# Nanobody substitutions at the Glutaredoxin-1 interface

Target, Glutaredoxin-1: MFVVIFGRPGCPYCVRAVELSEKLTEQRDGFKFKYVDIHAEGISKADLEKTVGKPVETVPQIFVDEVHVGGYTEFEQYVRSNNLLG

Starting nanobody (VHH): AVQLQASGGGFVQPGGSLRLSCAASGFTSSNYLIGWFRQAPGKEREFVSAIIILVDETYYADSVKGRFTISRDNSKNTVYLQMNSLRAEDTATYYCAAVLFTSGPSSDPSNYDYWGQGTQVTVSS

The site centres on the target's hydrophobic strand residues Phe2, Val4, Phe6, Val36 and Phe63. Around them lie polar groups, including strand residues Lys32, Lys34 and His68, helix residues Glu41, Lys50 and Thr51, and Glu66 in a loop. Numbering is sequential along each chain and follows no antibody scheme. All structures and changes in binding described here come from computation, not from measurement.

## CDR3 along the polar rim

T102D, made in the starting design, comes out far behind in the prediction. The binder's Thr102 rests against the target's Thr51 and hydrogen bonds to its backbone, whereas the aspartate design has no reliable bound arrangement. A charged carboxylate is costly to remove from water, which may make it unsuitable so close to the target.

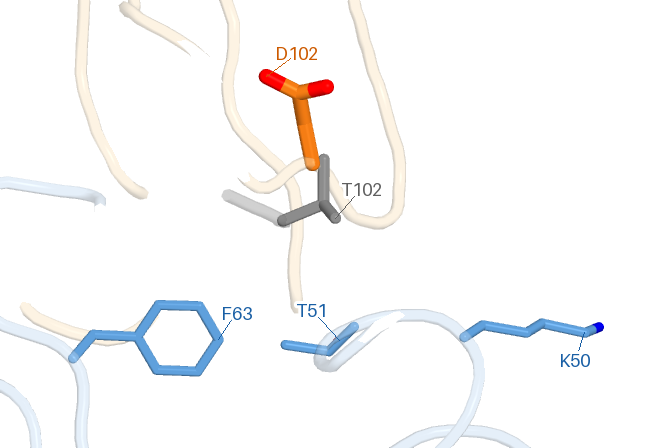
T102D beside target Lys50, Thr51 and Phe63, with the old side chain in gray, the new one in orange and target residues in blue. Each close-up shows one of several predicted models, with close polar atoms joined by dashes; the text follows the consensus of the predictions, so the two can differ.

S106D is predicted to impair binding severely. The binder's Ser106 hydrogen bonds to target Glu66 through both backbone and side chain. With aspartate the nanobody cannot be placed with confidence, plausibly because one negative charge would face another.

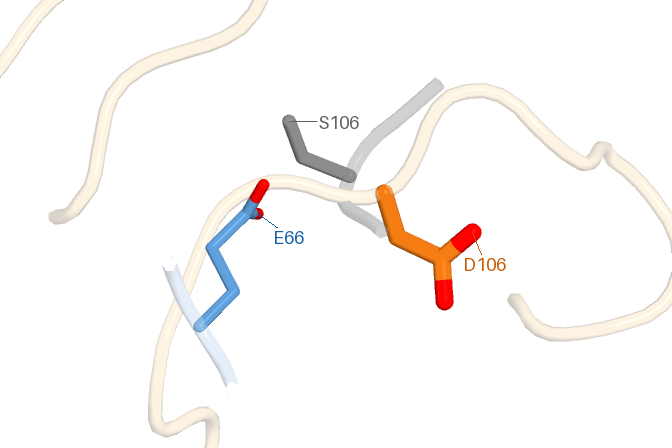
S106D shown with target Glu66.

With S103G, the design falls behind in the prediction. The hydroxyl of binder Ser103 bonds to the backbone of target His68. Glycine has no such group and also makes a loop more flexible, and either could explain why the modelled complex becomes uncertain. The starting sequence remains the best design so far.

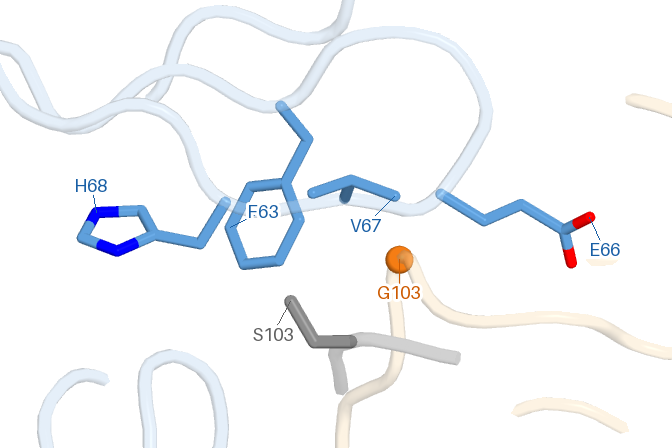
S103G near target Phe63, Glu66, Val67 and His68.

## CDR2 and CDR3 around target Glu66

Y59H leaves predicted binding about the same and is not kept. Tyr59 in CDR2 lies against target Glu66, which the smaller histidine ring only grazes. Close contact here therefore seems dispensable, at least when a ring remains.

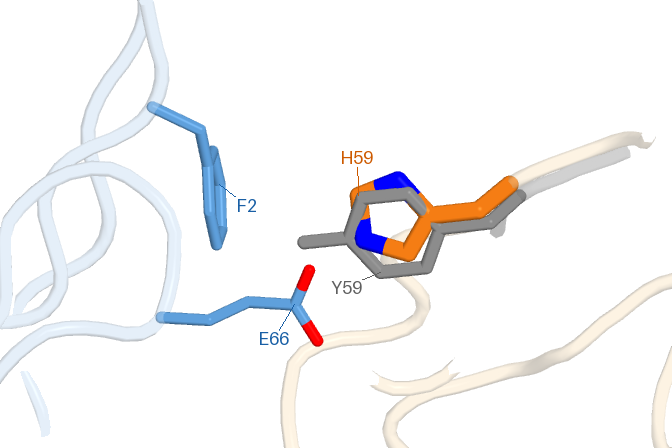
Y59H with target Phe2 and Glu66.

I52Y is predicted to improve binding and gives the best design so far. Ile52 in CDR2 has no consistent contact with the target, while the longer tyrosine just reaches the target's Val4 and Phe6. It may help cover the hydrophobic patch, although such light contact is a thin explanation.

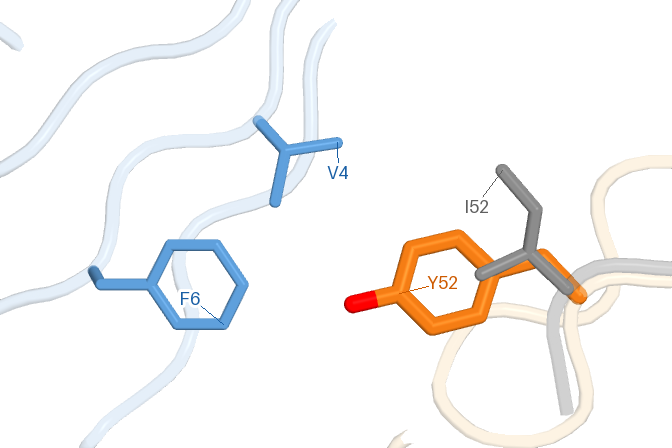
I52Y next to target Val4 and Phe6.

Adding P105R puts the design far ahead in the prediction, and it is carried forward with I52Y. Like the proline it replaces, Arg105 in CDR3 only brushes target Glu66. The new contacts are in CDR2, where Tyr52 now lies against target Glu66 and hydrogen bonds to it, and Val55 meets target Val4. Removing the rigid proline may let the loops settle differently, and a positive charge may suit the nearby glutamate, though no salt bridge appears.

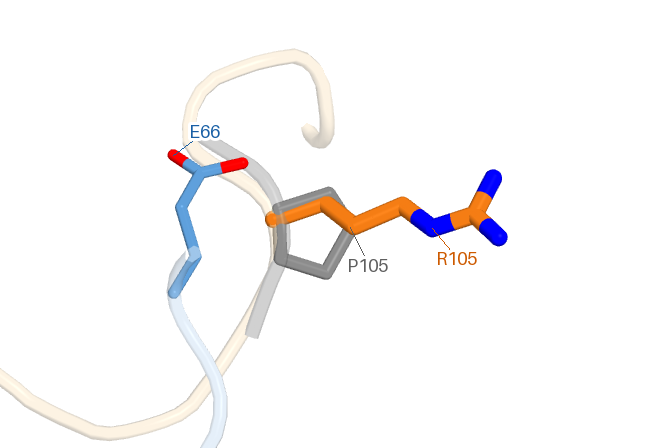
P105R shown with target Glu66.

## CDR3 and CDR1 at the target's helices

T102D, now in the design carrying I52Y+P105R, is again predicted to impair binding greatly. The binder's threonine bonds to the backbone of target Thr51, and replacing it leaves no dependable model of the complex. The gains elsewhere apparently do not make this position tolerant of a carboxylate.

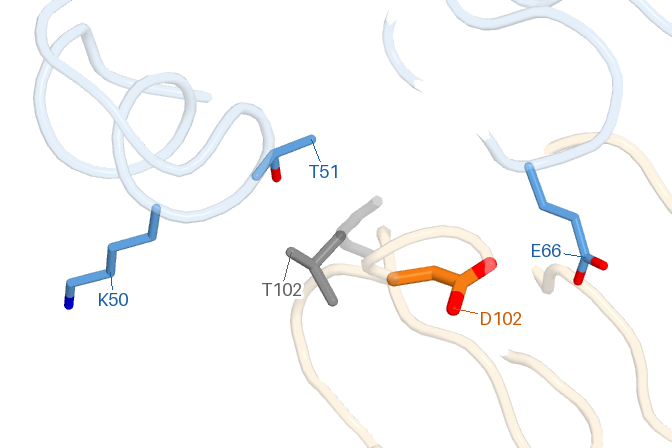
T102D among target Lys50, Thr51 and Glu66.

The prediction places F101P far behind. The binder's Phe101 nestles among the target's Val4, Phe6, Thr51 and Phe63, and its backbone hydrogen bonds to Thr51. Proline removes the aromatic ring, restricts the backbone and lacks an amide hydrogen. Any of these could be why no convincing bound arrangement emerges.

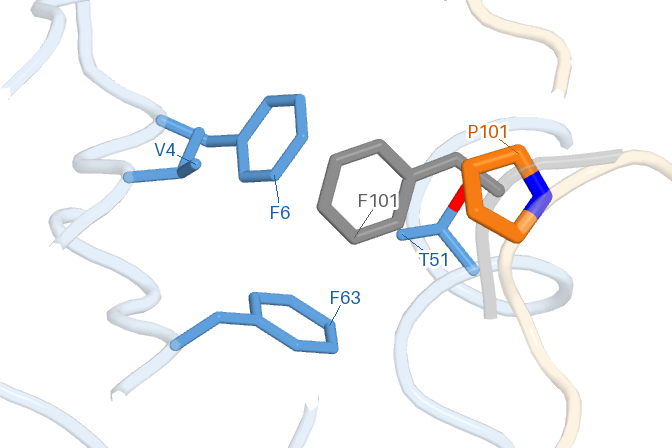
F101P with target Val4, Phe6, Thr51 and Phe63.

S30R comes out about level in the prediction and is not carried forward. Ser30 in CDR1 makes no lasting contact, while arginine forms a salt bridge with target Glu41. Ion pairs at the edge of an interface often yield little, since water already solvates both charges and a long side chain must give up mobility.

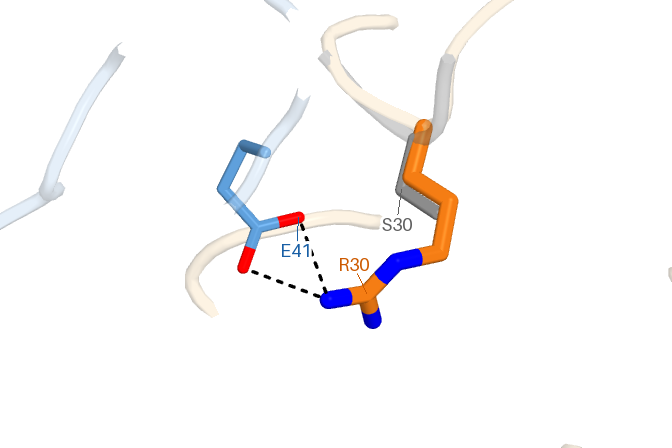
S30R beside target Glu41.

Together, N31Y+F101Y are predicted to impair binding sharply. The binder's Tyr31 preserves the asparagine's contacts with target Phe6 and Ile43 and a hydrogen bond to Thr51, and it also reaches Asp47. Binder Tyr101 stays on target Phe6 and Thr51 but loses Val4 and Phe63. Further along CDR3, Ser103 switches its bond from the backbone of target His68 to that of Thr51, and Gly104 loses its backbone bond to target Glu66. An added hydroxyl at 101 may fit the hydrophobic patch poorly, but this design cannot separate the two substitutions.

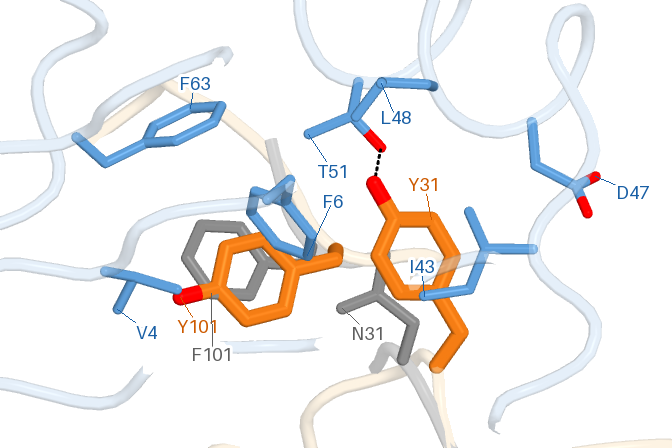
N31Y+F101Y with target residues including Val4, Phe6, Ile43, Asp47, Thr51 and Phe63.

## CDR3 and CDR2 across the target's strands

S103Y ends up far behind in the prediction. The binder trades the serine's bond to the backbone of target His68 for ring contacts with Val4, Phe63 and Glu66. Its Phe101 leaves target Val4 and picks up Asp47 and Lys50, while its Asn31 loses target Phe6. The tyrosine seems to compete for surface that other binder residues already use. Taken with S103G, this suggests a need for a small hydrogen-bonding side chain.

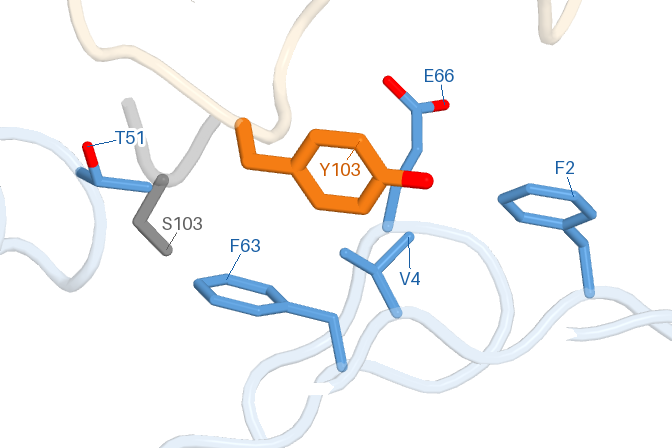
S103Y with target Phe2, Val4, Thr51, Phe63 and Glu66.

E57G is predicted to impair binding heavily. The binder's Glu57 lies along target Phe2 and forms a salt bridge with Lys32, whereas glycine retains only a faint contact with Phe2. Binder Tyr52 also moves from target Glu66 to Val4, which binder Val55 no longer covers. The glutamate probably helps position CDR2 as well as pairing charges.

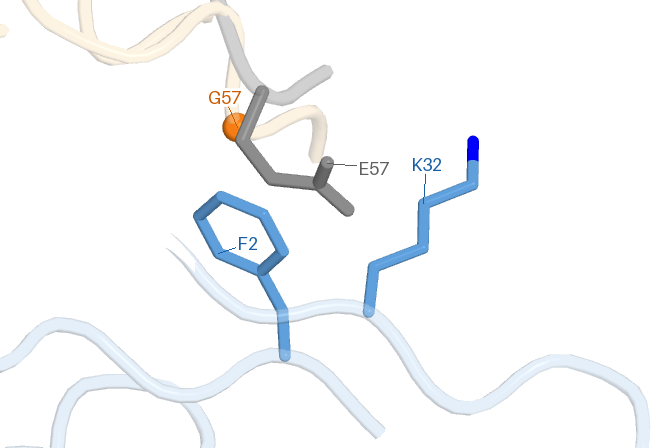
E57G near target Phe2 and Lys32.

L54R trails far behind the best design so far in the prediction. The binder's Leu54 sits against target Val36 and Glu41, and the arginine design finds no trustworthy placement. Although the glutamate offers an opposite charge, this spot appears to suit a compact nonpolar side chain.

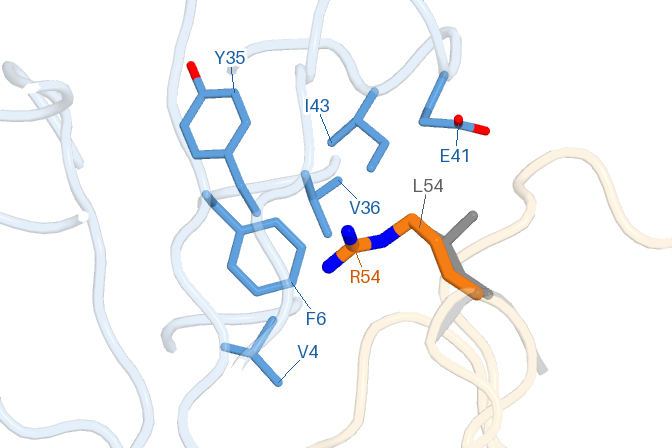
L54R with target Val4, Phe6, Tyr35, Val36, Glu41 and Ile43.

For G104F, the prediction is a large impairment of binding. The binder's Gly104 makes a backbone-to-backbone hydrogen bond with target Glu66. Phenylalanine gives this up and presses against the target's Val4, Phe6, Phe63 and Glu66, while binder Asn31 loses Phe6 and binder Tyr52 loses Glu66. As with S103Y, a bulky ring seems to gain its contacts at its neighbours' expense.

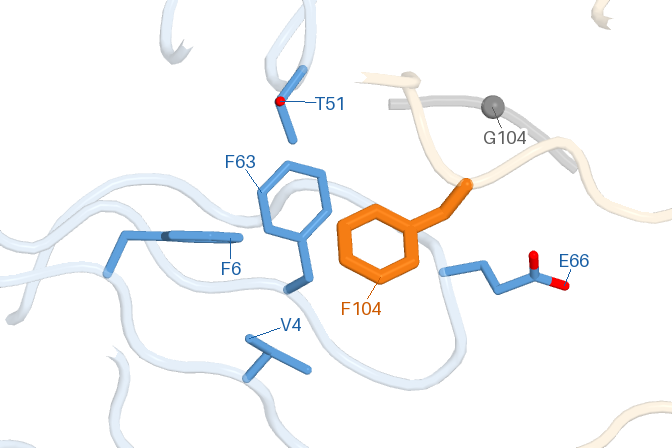
G104F among target Val4, Phe6, Thr51, Phe63 and Glu66.

L54H comes out far behind in the prediction. In place of the leucine's contacts with target Val36 and Glu41, histidine leans on target Lys34 and hydrogen bonds to it, and the nanobody shifts on the surface. Binder Ser29 and Asn31 find new hydrogen bonds, but Asn31 leaves the target's Phe6, Ile43 and Thr51. Both replacements at 54 suggest that leucine's nonpolar fit helps hold the binder in register.

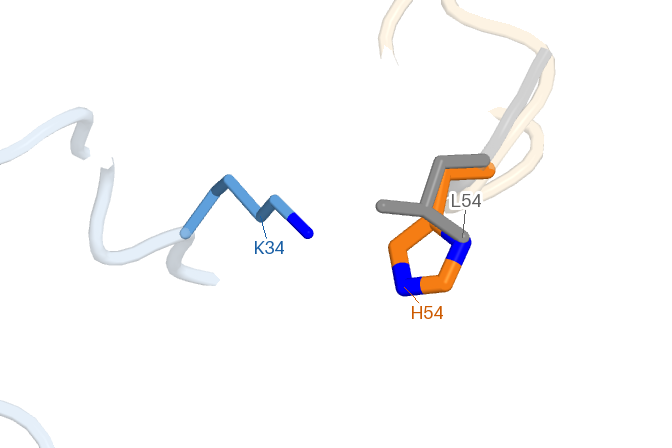
L54H beside target Lys34.

## CDR1 and the edges of the site

N31I is predicted to impair binding strongly. Isoleucine keeps the contacts with target Phe6 and Ile43 but cannot make the asparagine's hydrogen bond to target Thr51. A new salt bridge between binder Asp113 and target Lys50 does not make up the difference. The polar amide thus appears to matter even beside hydrophobic residues.

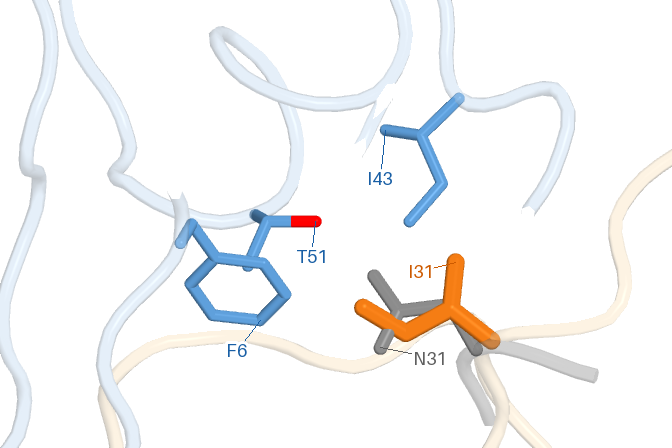
N31I with target Phe6, Ile43 and Thr51.

The pair S29N+T102S comes out ahead in the prediction, and both substitutions are kept. Binder Ser29 only skims target Glu41, whereas Asn29 hydrogen bonds to the target's Asp47 and to the backbone of Gly42. Binder Ser102 gives up the threonine's bond to the backbone of target Thr51 and sits lightly by Thr51, Phe63 and Glu66. The new CDR1 bonds are a plausible source of the gain, but neither substitution is tested alone. Since the bond at 102 can be spared here, the trouble with T102D more likely lies in its charge.

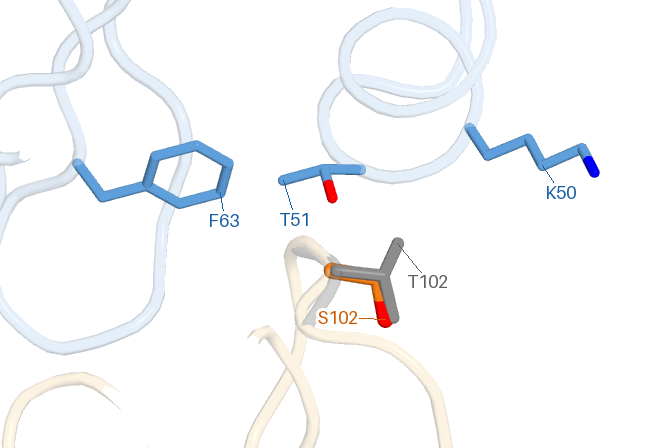
T102S near target Lys50, Thr51 and Phe63.

Y59L is predicted to impair binding, so the binder keeps its tyrosine. Leucine makes only glancing contact with target Glu66, where tyrosine rests firmly. Histidine loosens the same contact in an earlier background with no clear cost, so the contacts do not explain the difference. A flat aromatic ring may be preferred.

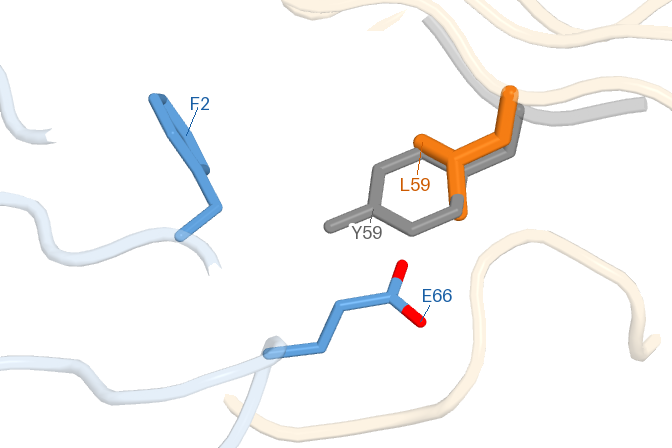
Y59L with target Phe2 and Glu66.

## The whole interface

The best design overall carries S29N+I52Y+T102S+P105R and comes out far ahead of the start in the prediction, with a confidently modelled interface.

Its sequence: AVQLQASGGGFVQPGGSLRLSCAASGFTNSNYLIGWFRQAPGKEREFVSAIYILVDETYYADSVKGRFTISRDNSKNTVYLQMNSLRAEDTATYYCAAVLFSSGRSSDPSNYDYWGQGTQVTVSS

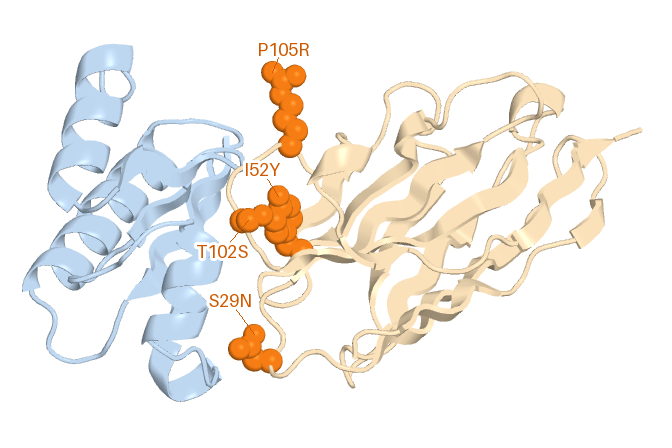
The whole final complex, with the target in pale blue, the binder in pale orange and the side chains that differ from the start as orange spheres.

The predictions favor a binder that covers the target's hydrophobic strands with nonpolar side chains, here Phe101, Leu54 and Val55, and surrounds them with well-placed polar groups. The binder's Asn31 bonds to target Thr51, and its Glu57 pairs with target Lys32. Small CDR3 residues follow the rim, with Ser103 bonding to the backbone of target His68, and Gly104 and Ser106 to target Glu66. Also favored in the binder are tyrosine at 52, arginine over proline at 105, Asn29 and Ser102 as a pair, and probably an aromatic ring at 59.

The predictions disfavor aspartate at binder positions 102 and 106, bulky rings at 103 and 104, proline at 101, and arginine or histidine at 54. They also weigh against removing the polar side chains at 31, 57 and 103. On this target an added contact is no guarantee of better predicted binding, especially when it displaces contacts the binder already makes.